# Tuning a helical minibinder against a bacterial endonuclease domain

The target is an endonuclease domain-containing protein from the Terrabacteria group, and the sequence used here may be just one domain of it.

Target sequence: MPVHLPYNRNLIDRAKQLRKNLTPAEKKLWYDYLHTFKYRVLRQRPIDHFIVDFYCRKLKLVIEVDGESHFTEQQQAYDIERTQKLESYGLTVLRFTNQQVLQDFAGVCAVIEAVEVPSRA

Starting binder: DVMADFIRYLQRALYMRFDARLLRRLRRELERIIRYLRKFRRPVAQHALRMLQSFLRFVQRSERAGRVDKGQLFRDIMSAIEVLKVVLAAERR

Structure prediction before any mutation:
Amino acid sequence: MPVHLPYNRNLIDRAKQLRKNLTPAEKKLWYDYLHTFKYRVLRQRPIDHFIVDFYCRKLKLVIEVDGESHFTEQQQAYDIERTQKLESYGLTVLRFTNQQVLQDFAGVCAVIEAVEVPSRA
Amino acid sequence: DVMADFIRYLQRALYMRFDARLLRRLRRELERIIRYLRKFRRPVAQHALRMLQSFLRFVQRSERAGRVDKGQLFRDIMSAIEVLKVVLAAERR
């Protein structure tokens, strides 16, 4: 089986629409920090059957800014499995709340800056 | 290691019922990790400290109210796990 990051091509159009409709926290993180980050960051990147908010290939890093959603046990299980699947591809997943991004932006950036380029196994 | 133990606790908590018993245990665990983190000076640790202090305030409000926004609890647990993994890796260098 391939070890590449697979994705469902049917998500490409949805990813394009999501990039046009970023939340205020996503906009702040992108325009104030990530779009000029030292490594290339992609917005709304399809991986497997998911679309992640931000992806940095060099750091093997996914960044998610969690907004409010309808919470159910089914959605909780899905979010846990989503993280586990992304980690199974060798990715680090960072999740920030909207409040963290909007109210402690410098701290959010400090966490991202602390992520190191992965060592070869 | 106090931080690694707290991360493991949070990972287990994701599979527990989000009820008053969990909130009481979580408040105690948050108080402990917050005391531990106050000694760290790096910006990443200072962010983690502020994040956990906000999380503790949410837990305390939820205890007083006798109910919890389960969505917010879940998001706070998930964020704390991931942020603290980064802090732990940074401090082990």

All structures here are predicted, and every binding outcome is computed from them rather than measured.

The binder has 93 residues and lays its fourth helix across the target. Near one end of that helix, binder F74 sits among target F71, Q76, D79 and I80. In the middle, binder M78, S79 and E82 meet the target strand around R95. Farther along, binder V83 and V86 cover a hydrophobic patch formed by target L94, F96, V111, A114 and V115.

Binder helix 3 adds V44, H47 and R50, which face the target between D104 and A114, while L14 and Y15 on helix 1 meet the target helix running through I80. Salt bridges join binder R50, K85 and R93 to target D104, E87 and E116, respectively.

Each mutant is compared with its parent, the best design up to that point. Mutations carry forward only when the mutant outranks that parent.

## H47F

H47F is predicted to bind far worse. In the parent, this helix 3 histidine hydrogen-bonds to target D104 and rests against G107, V108 and V111. With phenylalanine, the binder cannot be placed reliably. The new ring has no hydrogen-bonding nitrogen, which suggests that the site needs polarity as well as shape.

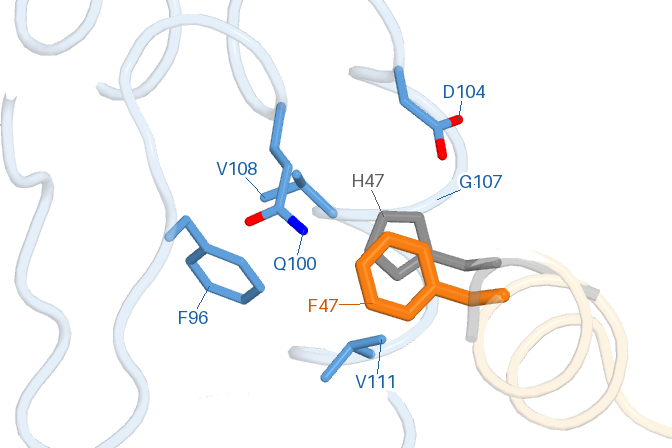
Binder H47F near target D104, G107, V108 and V111, with the old side chain in gray, the new one in orange and target residues in blue. These views use one predicted model apiece and draw its polar contacts as dashes; the text goes by what most predictions agree on, which may be fewer bonds.

## F74I

With F74I, the modelled interface deteriorates sharply. The parent's ring on helix 4 touches target F71, Q76, D79 and I80, whereas the mutant has no dependable docking arrangement. Isoleucine is hydrophobic too, but its short, branched shape probably cannot cover the same surface.

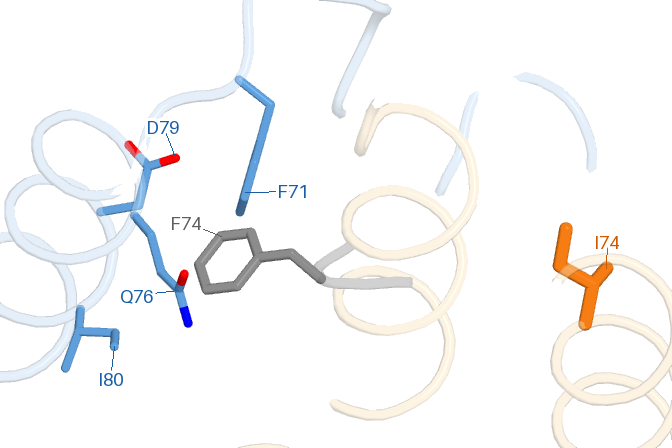
Binder F74I, overlaid on the parent's pose, with target F71, Q76, D79 and I80.

## V86I

Predicted affinity decreases with V86I. At this helix 4 position, isoleucine reaches target L94, V111, A114 and V115 just as valine does, but nearby binder V83 loses touch with target F96. The extra carbon may prop the helix away from a patch that is already filled.

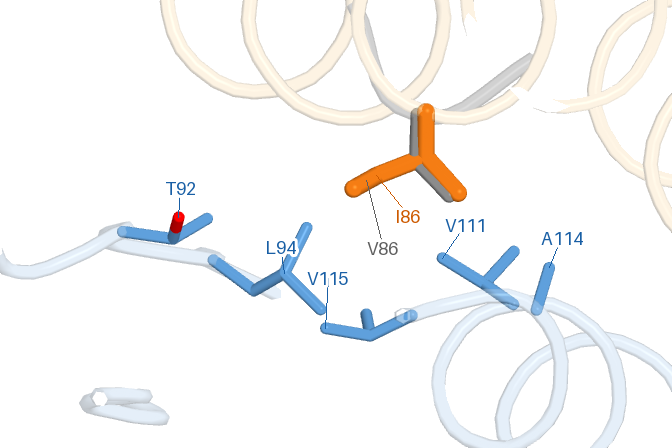
Binder V86I beside target L94, V111, A114 and V115.

## E82I

E82I is expected to reduce affinity greatly. Binder E82 lies against target V93 and L94, close to the like charge of target E87. Removing that repulsion might seem helpful, yet the mutant finds no convincing placement. A branched, nonpolar side chain may be a poor match for the polar backbone of the target strand.

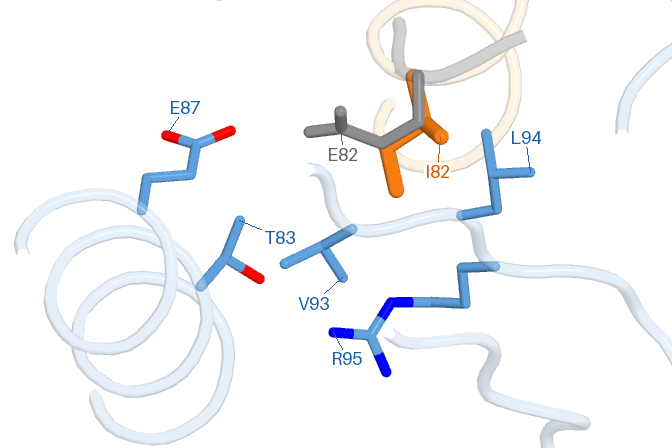
Binder E82I with target E87, V93, L94 and R95.

## F74Q+V86L

Predicted binding is much reduced for F74Q+V86L. The pair alters both the aromatic contact beside target F71 and the valine seated by target L94 and V111, and no trustworthy complex emerges. Glutamine gives up the ring and leucine adds bulk, so either or both could be responsible.

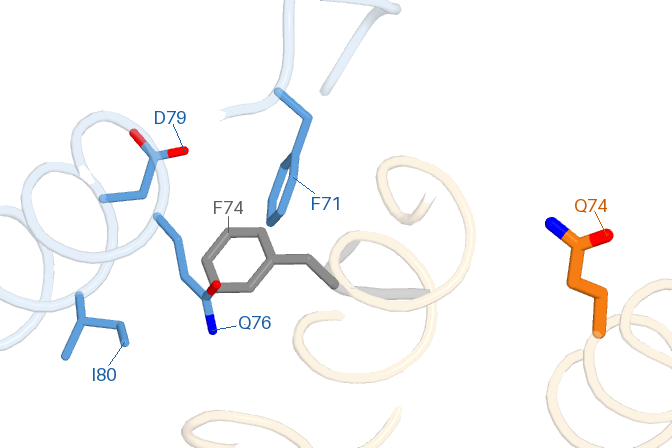
Binder F74Q, superimposed on the parent's pose, with target F71, Q76, D79 and I80.

## F18M+K85M

The F18M+K85M mutant is predicted to bind far worse. Binder F18, in a loop, leans on target Q76, while its replacement only grazes Q76 and F71. On helix 4, M85 gives up the salt bridge to target E87 and finds no lasting partner.

Binder R75 and V83 also lose target D66 and F96, respectively. Binder E82 moves clear of E87 and hydrogen-bonds to the target R95 backbone, evidently without making up the difference. Neither mutation can be blamed alone.

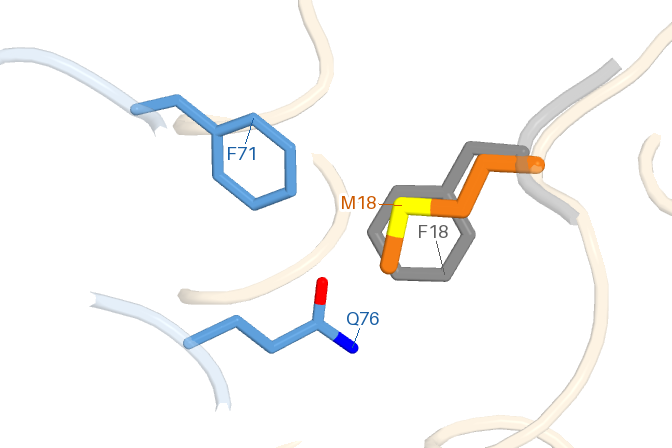
Binder F18M next to target F71 and Q76.

## K70V

The modelled interface deteriorates with K70V. The helix 4 lysine lies against target F71, whereas valine merely brushes Q76. Binder F18 loses its own contact with Q76, although E82 again trades its closeness to target E87 for a bond to the R95 backbone. Lysine's long, flexible chain may be what lets it reach the target ring.

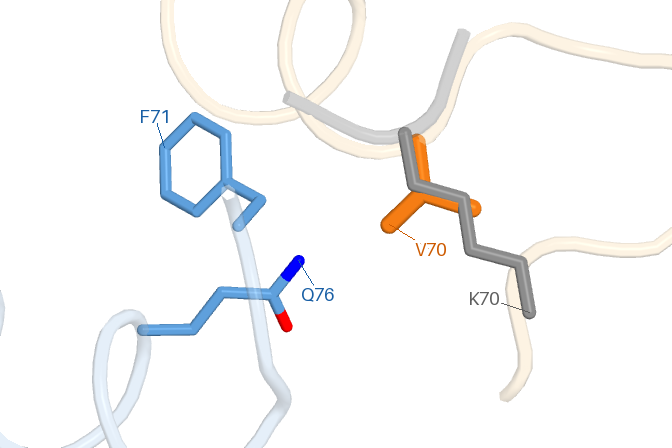
Binder K70V with target F71 and Q76.

## Y36D

Predicted affinity decreases steeply with Y36D. Binder Y36, on helix 2, has no consistent contact with the target, so interface contacts do not explain why the mutant cannot be docked reliably. One possibility is that replacing a large aromatic with a short, charged side chain disturbs the binder's own fold.

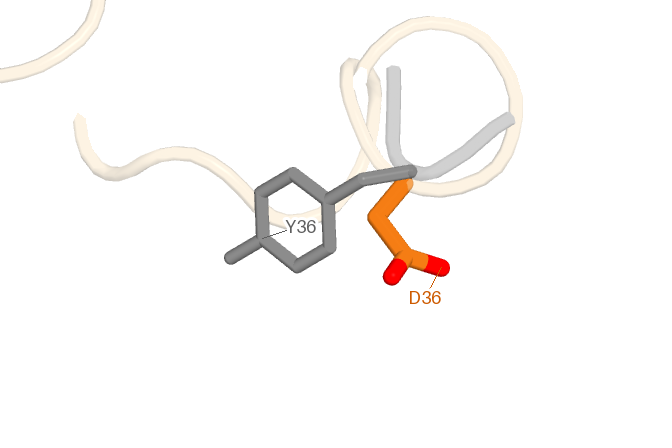
Binder Y36D, overlaid on the parent's pose, with no target residue close enough to draw.

## V86F

V86F is expected to reduce affinity substantially. The ring still meets target L94, V111, A114 and V115, but other contacts disappear: binder Y15 with target Q84, F18 with Q76, and V44 with A114. Bulk here seems to shift the whole binder, which fits the smaller penalty for the smaller isoleucine.

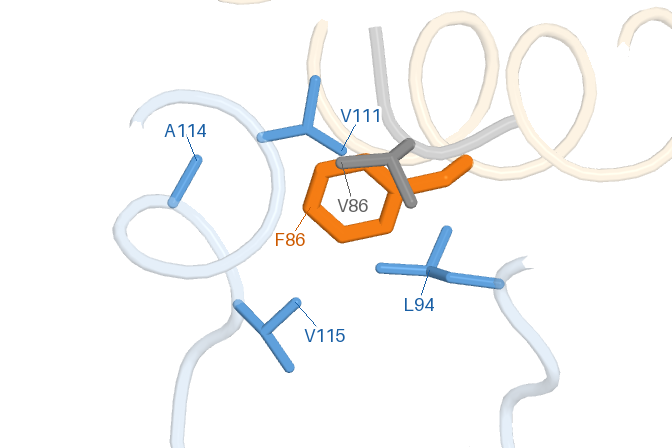
Binder V86F among target L94, V111, A114 and V115.

## V44A

With V44A, the modelled interface improves greatly. Valine on helix 3 touches target V111 and A114, while alanine keeps only V111. Binder E82 gains the hydrogen bond to the target R95 backbone and no longer sits near E87.

That E82 shift also occurs in losing mutants, so it is unlikely to be the whole explanation. Alanine favors helices, and its small size may let the binder settle more comfortably against the target. V44A becomes the parent.

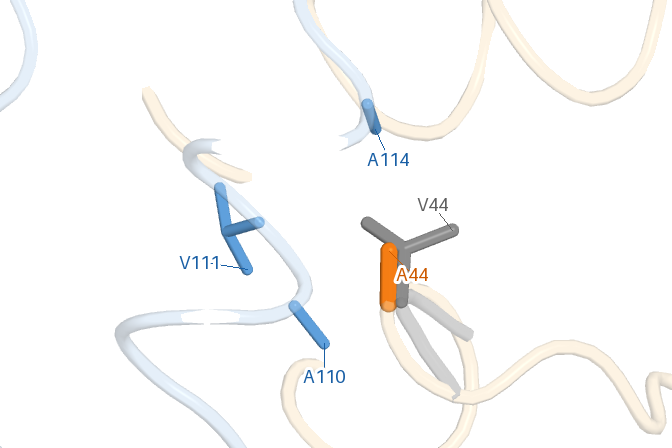
Binder V44A facing target A110, V111 and A114.

## R50H+R93E

Predicted binding is severely reduced by R50H+R93E. In the parent, binder R50 pairs with target D104, and the terminal R93 pairs with target E116 while hydrogen-bonding to the A114 backbone. The mutant has no reliable bound arrangement. Histidine is mostly neutral and glutamate would repel E116, so lost charge complementarity is a plausible cause, though each mutation's share is unknown.

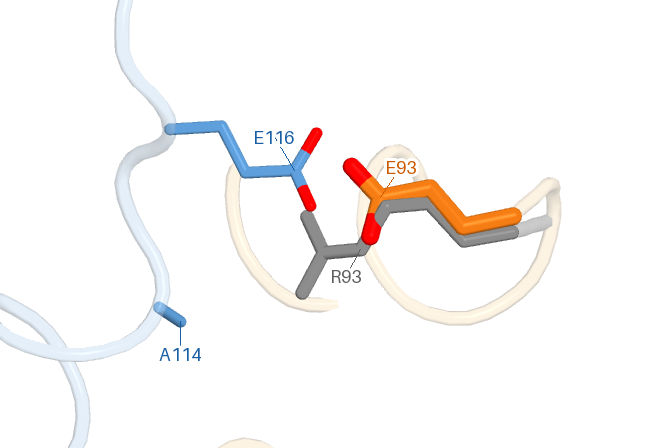
Binder R93E, laid over the parent's pose, with target A114 and E116.

## F74S

F74S is predicted to bind much worse. Serine offers little to replace the ring's packing against target F71, Q76, D79 and I80, and the binder's position becomes uncertain. Together with F74I, this points to a need for a large aromatic surface.

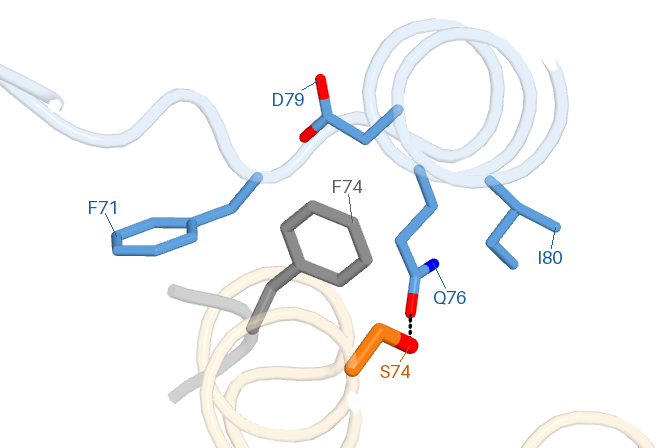
Binder F74S with target F71, Q76, D79 and I80.

## A90T

The modelled interface deteriorates badly with A90T. Binder A90, late in helix 4, only skims target A114, yet threonine leaves the complex without a credible pose. Its branched side chain may crowd the target or weaken the end of the helix. A light contact does not guarantee spare room.

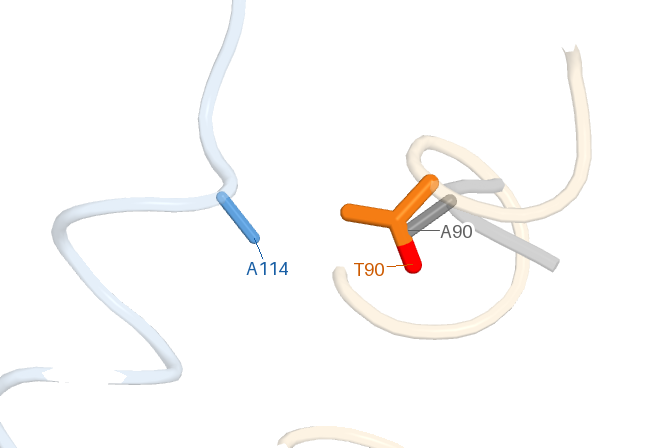
Binder A90T beside target A114.

## R50K+K70Y

For R50K+K70Y, predicted affinity decreases sharply. Binder K50 preserves the salt bridge to target D104, but Y70 fails to keep the contact with target F71. Binder L14 and F18 both lose their interactions with target Q76, and M78 leaves target T83. The losses cluster toward position 70, making the tyrosine a suspect, though it is not tested alone.

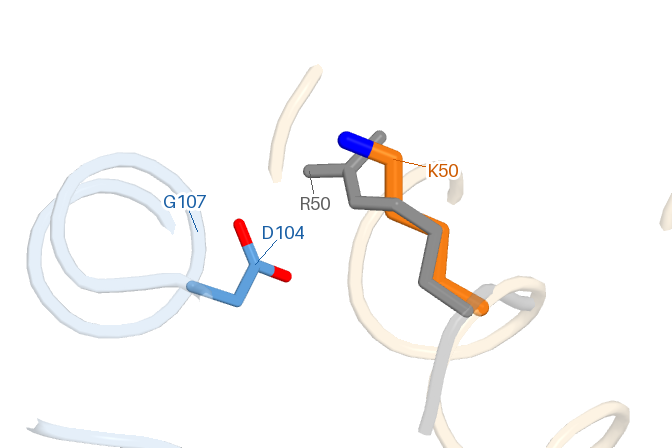
Binder R50K with target D104 and G107.

## R17P+L88Y

R17P+L88Y is predicted to bind better. Neither loop position 17 nor helix 4 position 88 holds a stable target contact, before or after. Elsewhere, binder H47 gains a hydrogen bond to target Q100, while F18 loses target Q76 and M78 loses T83. Binder E82 gives up its bond to the target R95 backbone and returns to the vicinity of E87.

These mixed changes do not readily explain the gain. Proline might stiffen the loop, or tyrosine might alter packing within the binder. Both mutations join V44A in the new parent.

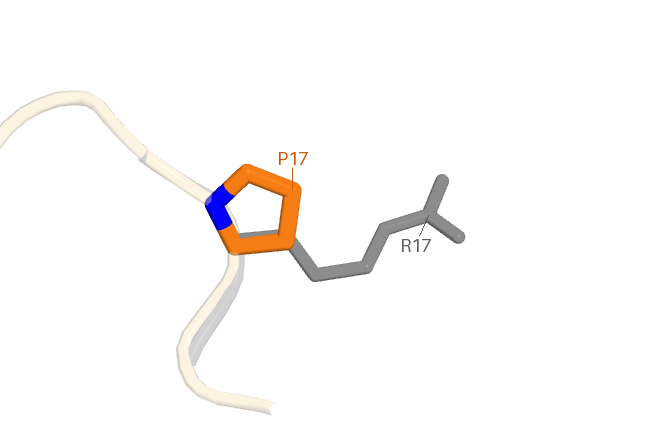
Binder R17P, with no target residue near enough to be shown.

## H47I

H47I is expected to reduce affinity greatly. The parent's histidine hydrogen-bonds to target Q100 and D104, whereas isoleucine makes only nonpolar contact with A110 and V111. Binder A44 and V86 both lose target V111, and M51 loses Q100. As with phenylalanine, a hydrophobic side chain appears unable to stand in for histidine's polar ring.

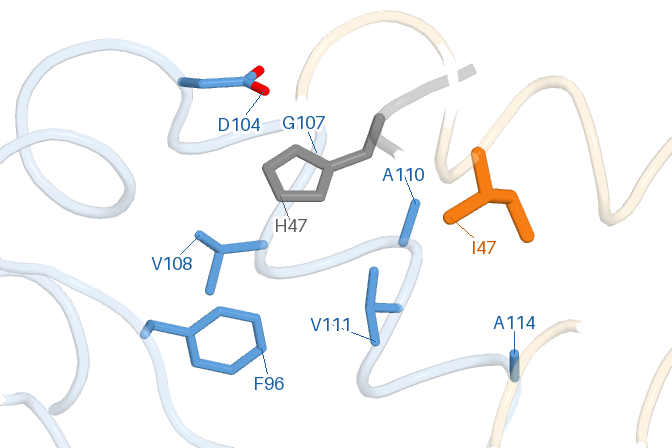
Binder H47I near target D104, G107, A110 and V111.

## E82S

Predicted affinity increases with E82S. The parent's glutamate touches target V93 and R95 but sits near the negative E87. Serine removes that charge, rests against target L94 and hydrogen-bonds to the R95 backbone. Binder Y15 also bonds to target Q84, and M78 picks up I80.

Isoleucine also removes the charge, yet fares far worse in the starting design, so small size and polarity probably matter here. E82S is carried forward.

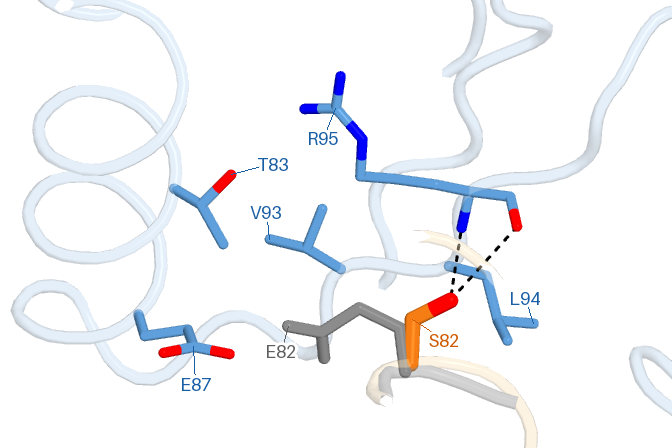
Binder E82S alongside target E87, V93, L94 and R95.

## R50G

Predicted binding is essentially unchanged by R50G. Glycine forfeits the salt bridge to target D104, and the helix 3 contacts rearrange. Binder H47 exchanges target Q100 for A106 and A110, M51 gains target G107, and A44 loses target V111. The new packing may offset the losses. This tolerance hints that R93E is the more damaging half of R50H+R93E, although the backgrounds differ. The parent keeps R50.

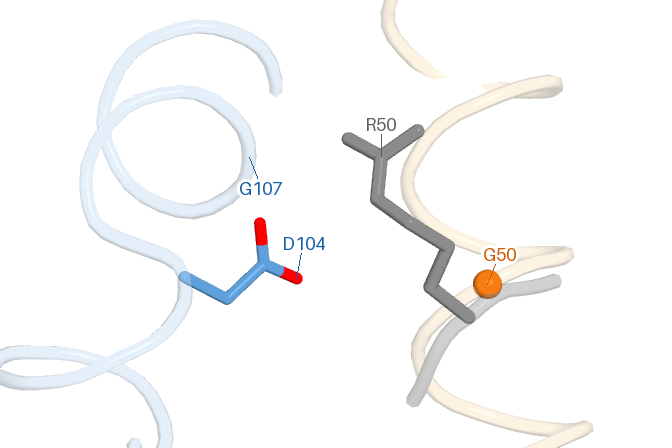
Binder R50G opposite target D104 and G107.

## Y15R

With Y15R, predicted affinity stays about level. The helix 1 tyrosine hydrogen-bonds to target Q84, which arginine only just reaches. That bond seems to contribute little, perhaps because water can satisfy the same groups. The parent keeps Y15.

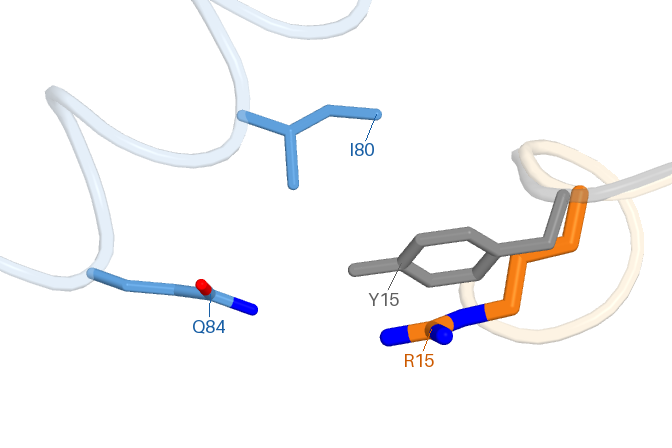
Binder Y15R with target I80 and Q84.

## The final design: R17P+V44A+E82S+L88Y

The best design of the series carries R17P+V44A+E82S+L88Y. It is predicted to bind far better than the start, and its interface is modelled with confidence.

Final sequence: DVMADFIRYLQRALYMPFDARLLRRLRRELERIIRYLRKFRRPAAQHALRMLQSFLRFVQRSERAGRVDKGQLFRDIMSAISVLKVVYAAERR

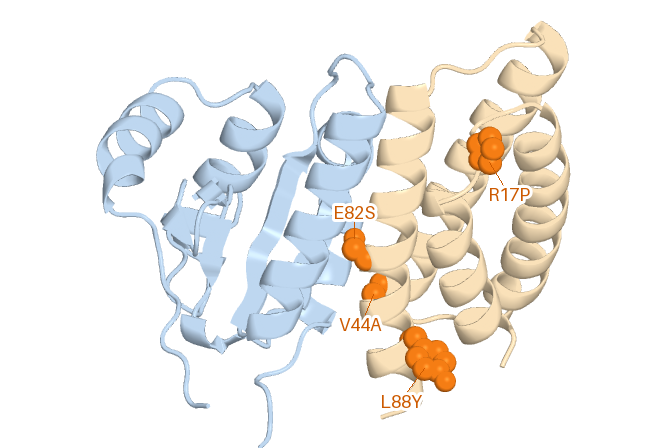
The whole final complex, with the target in pale blue, the binder in pale orange and the side chains that differ from the start as orange spheres.

## What this target wants from a binder

The predictions favor an interface carried by binder helix 4 and supported by helix 3. They call for phenylalanine at binder position 74, against target F71 and I80, and histidine at 47, hydrogen-bonding to target Q100 and D104. Every replacement tried at either position is heavily penalized.

Near target V111 and A114, small side chains are preferred: alanine at binder positions 44 and 90, and valine at 86. Position 82 does best with serine, which can bond to the target R95 backbone without bringing a negative charge toward E87.

The models also favor keeping binder K70 against target F71. Positive charges at binder 85 and 93 suit target E87 and E116, though that evidence comes from double mutants. Positions 15 and 50 each tolerate a substitution in the final background, and P17 and Y88 are supported only as a pair.

The changes to avoid, by these predictions, are extra bulk at binder 44, 86 or 90, nonpolar replacements at 47 or 82, loss of the ring at 74, and aspartate in place of Y36, even though that residue lies away from the interface.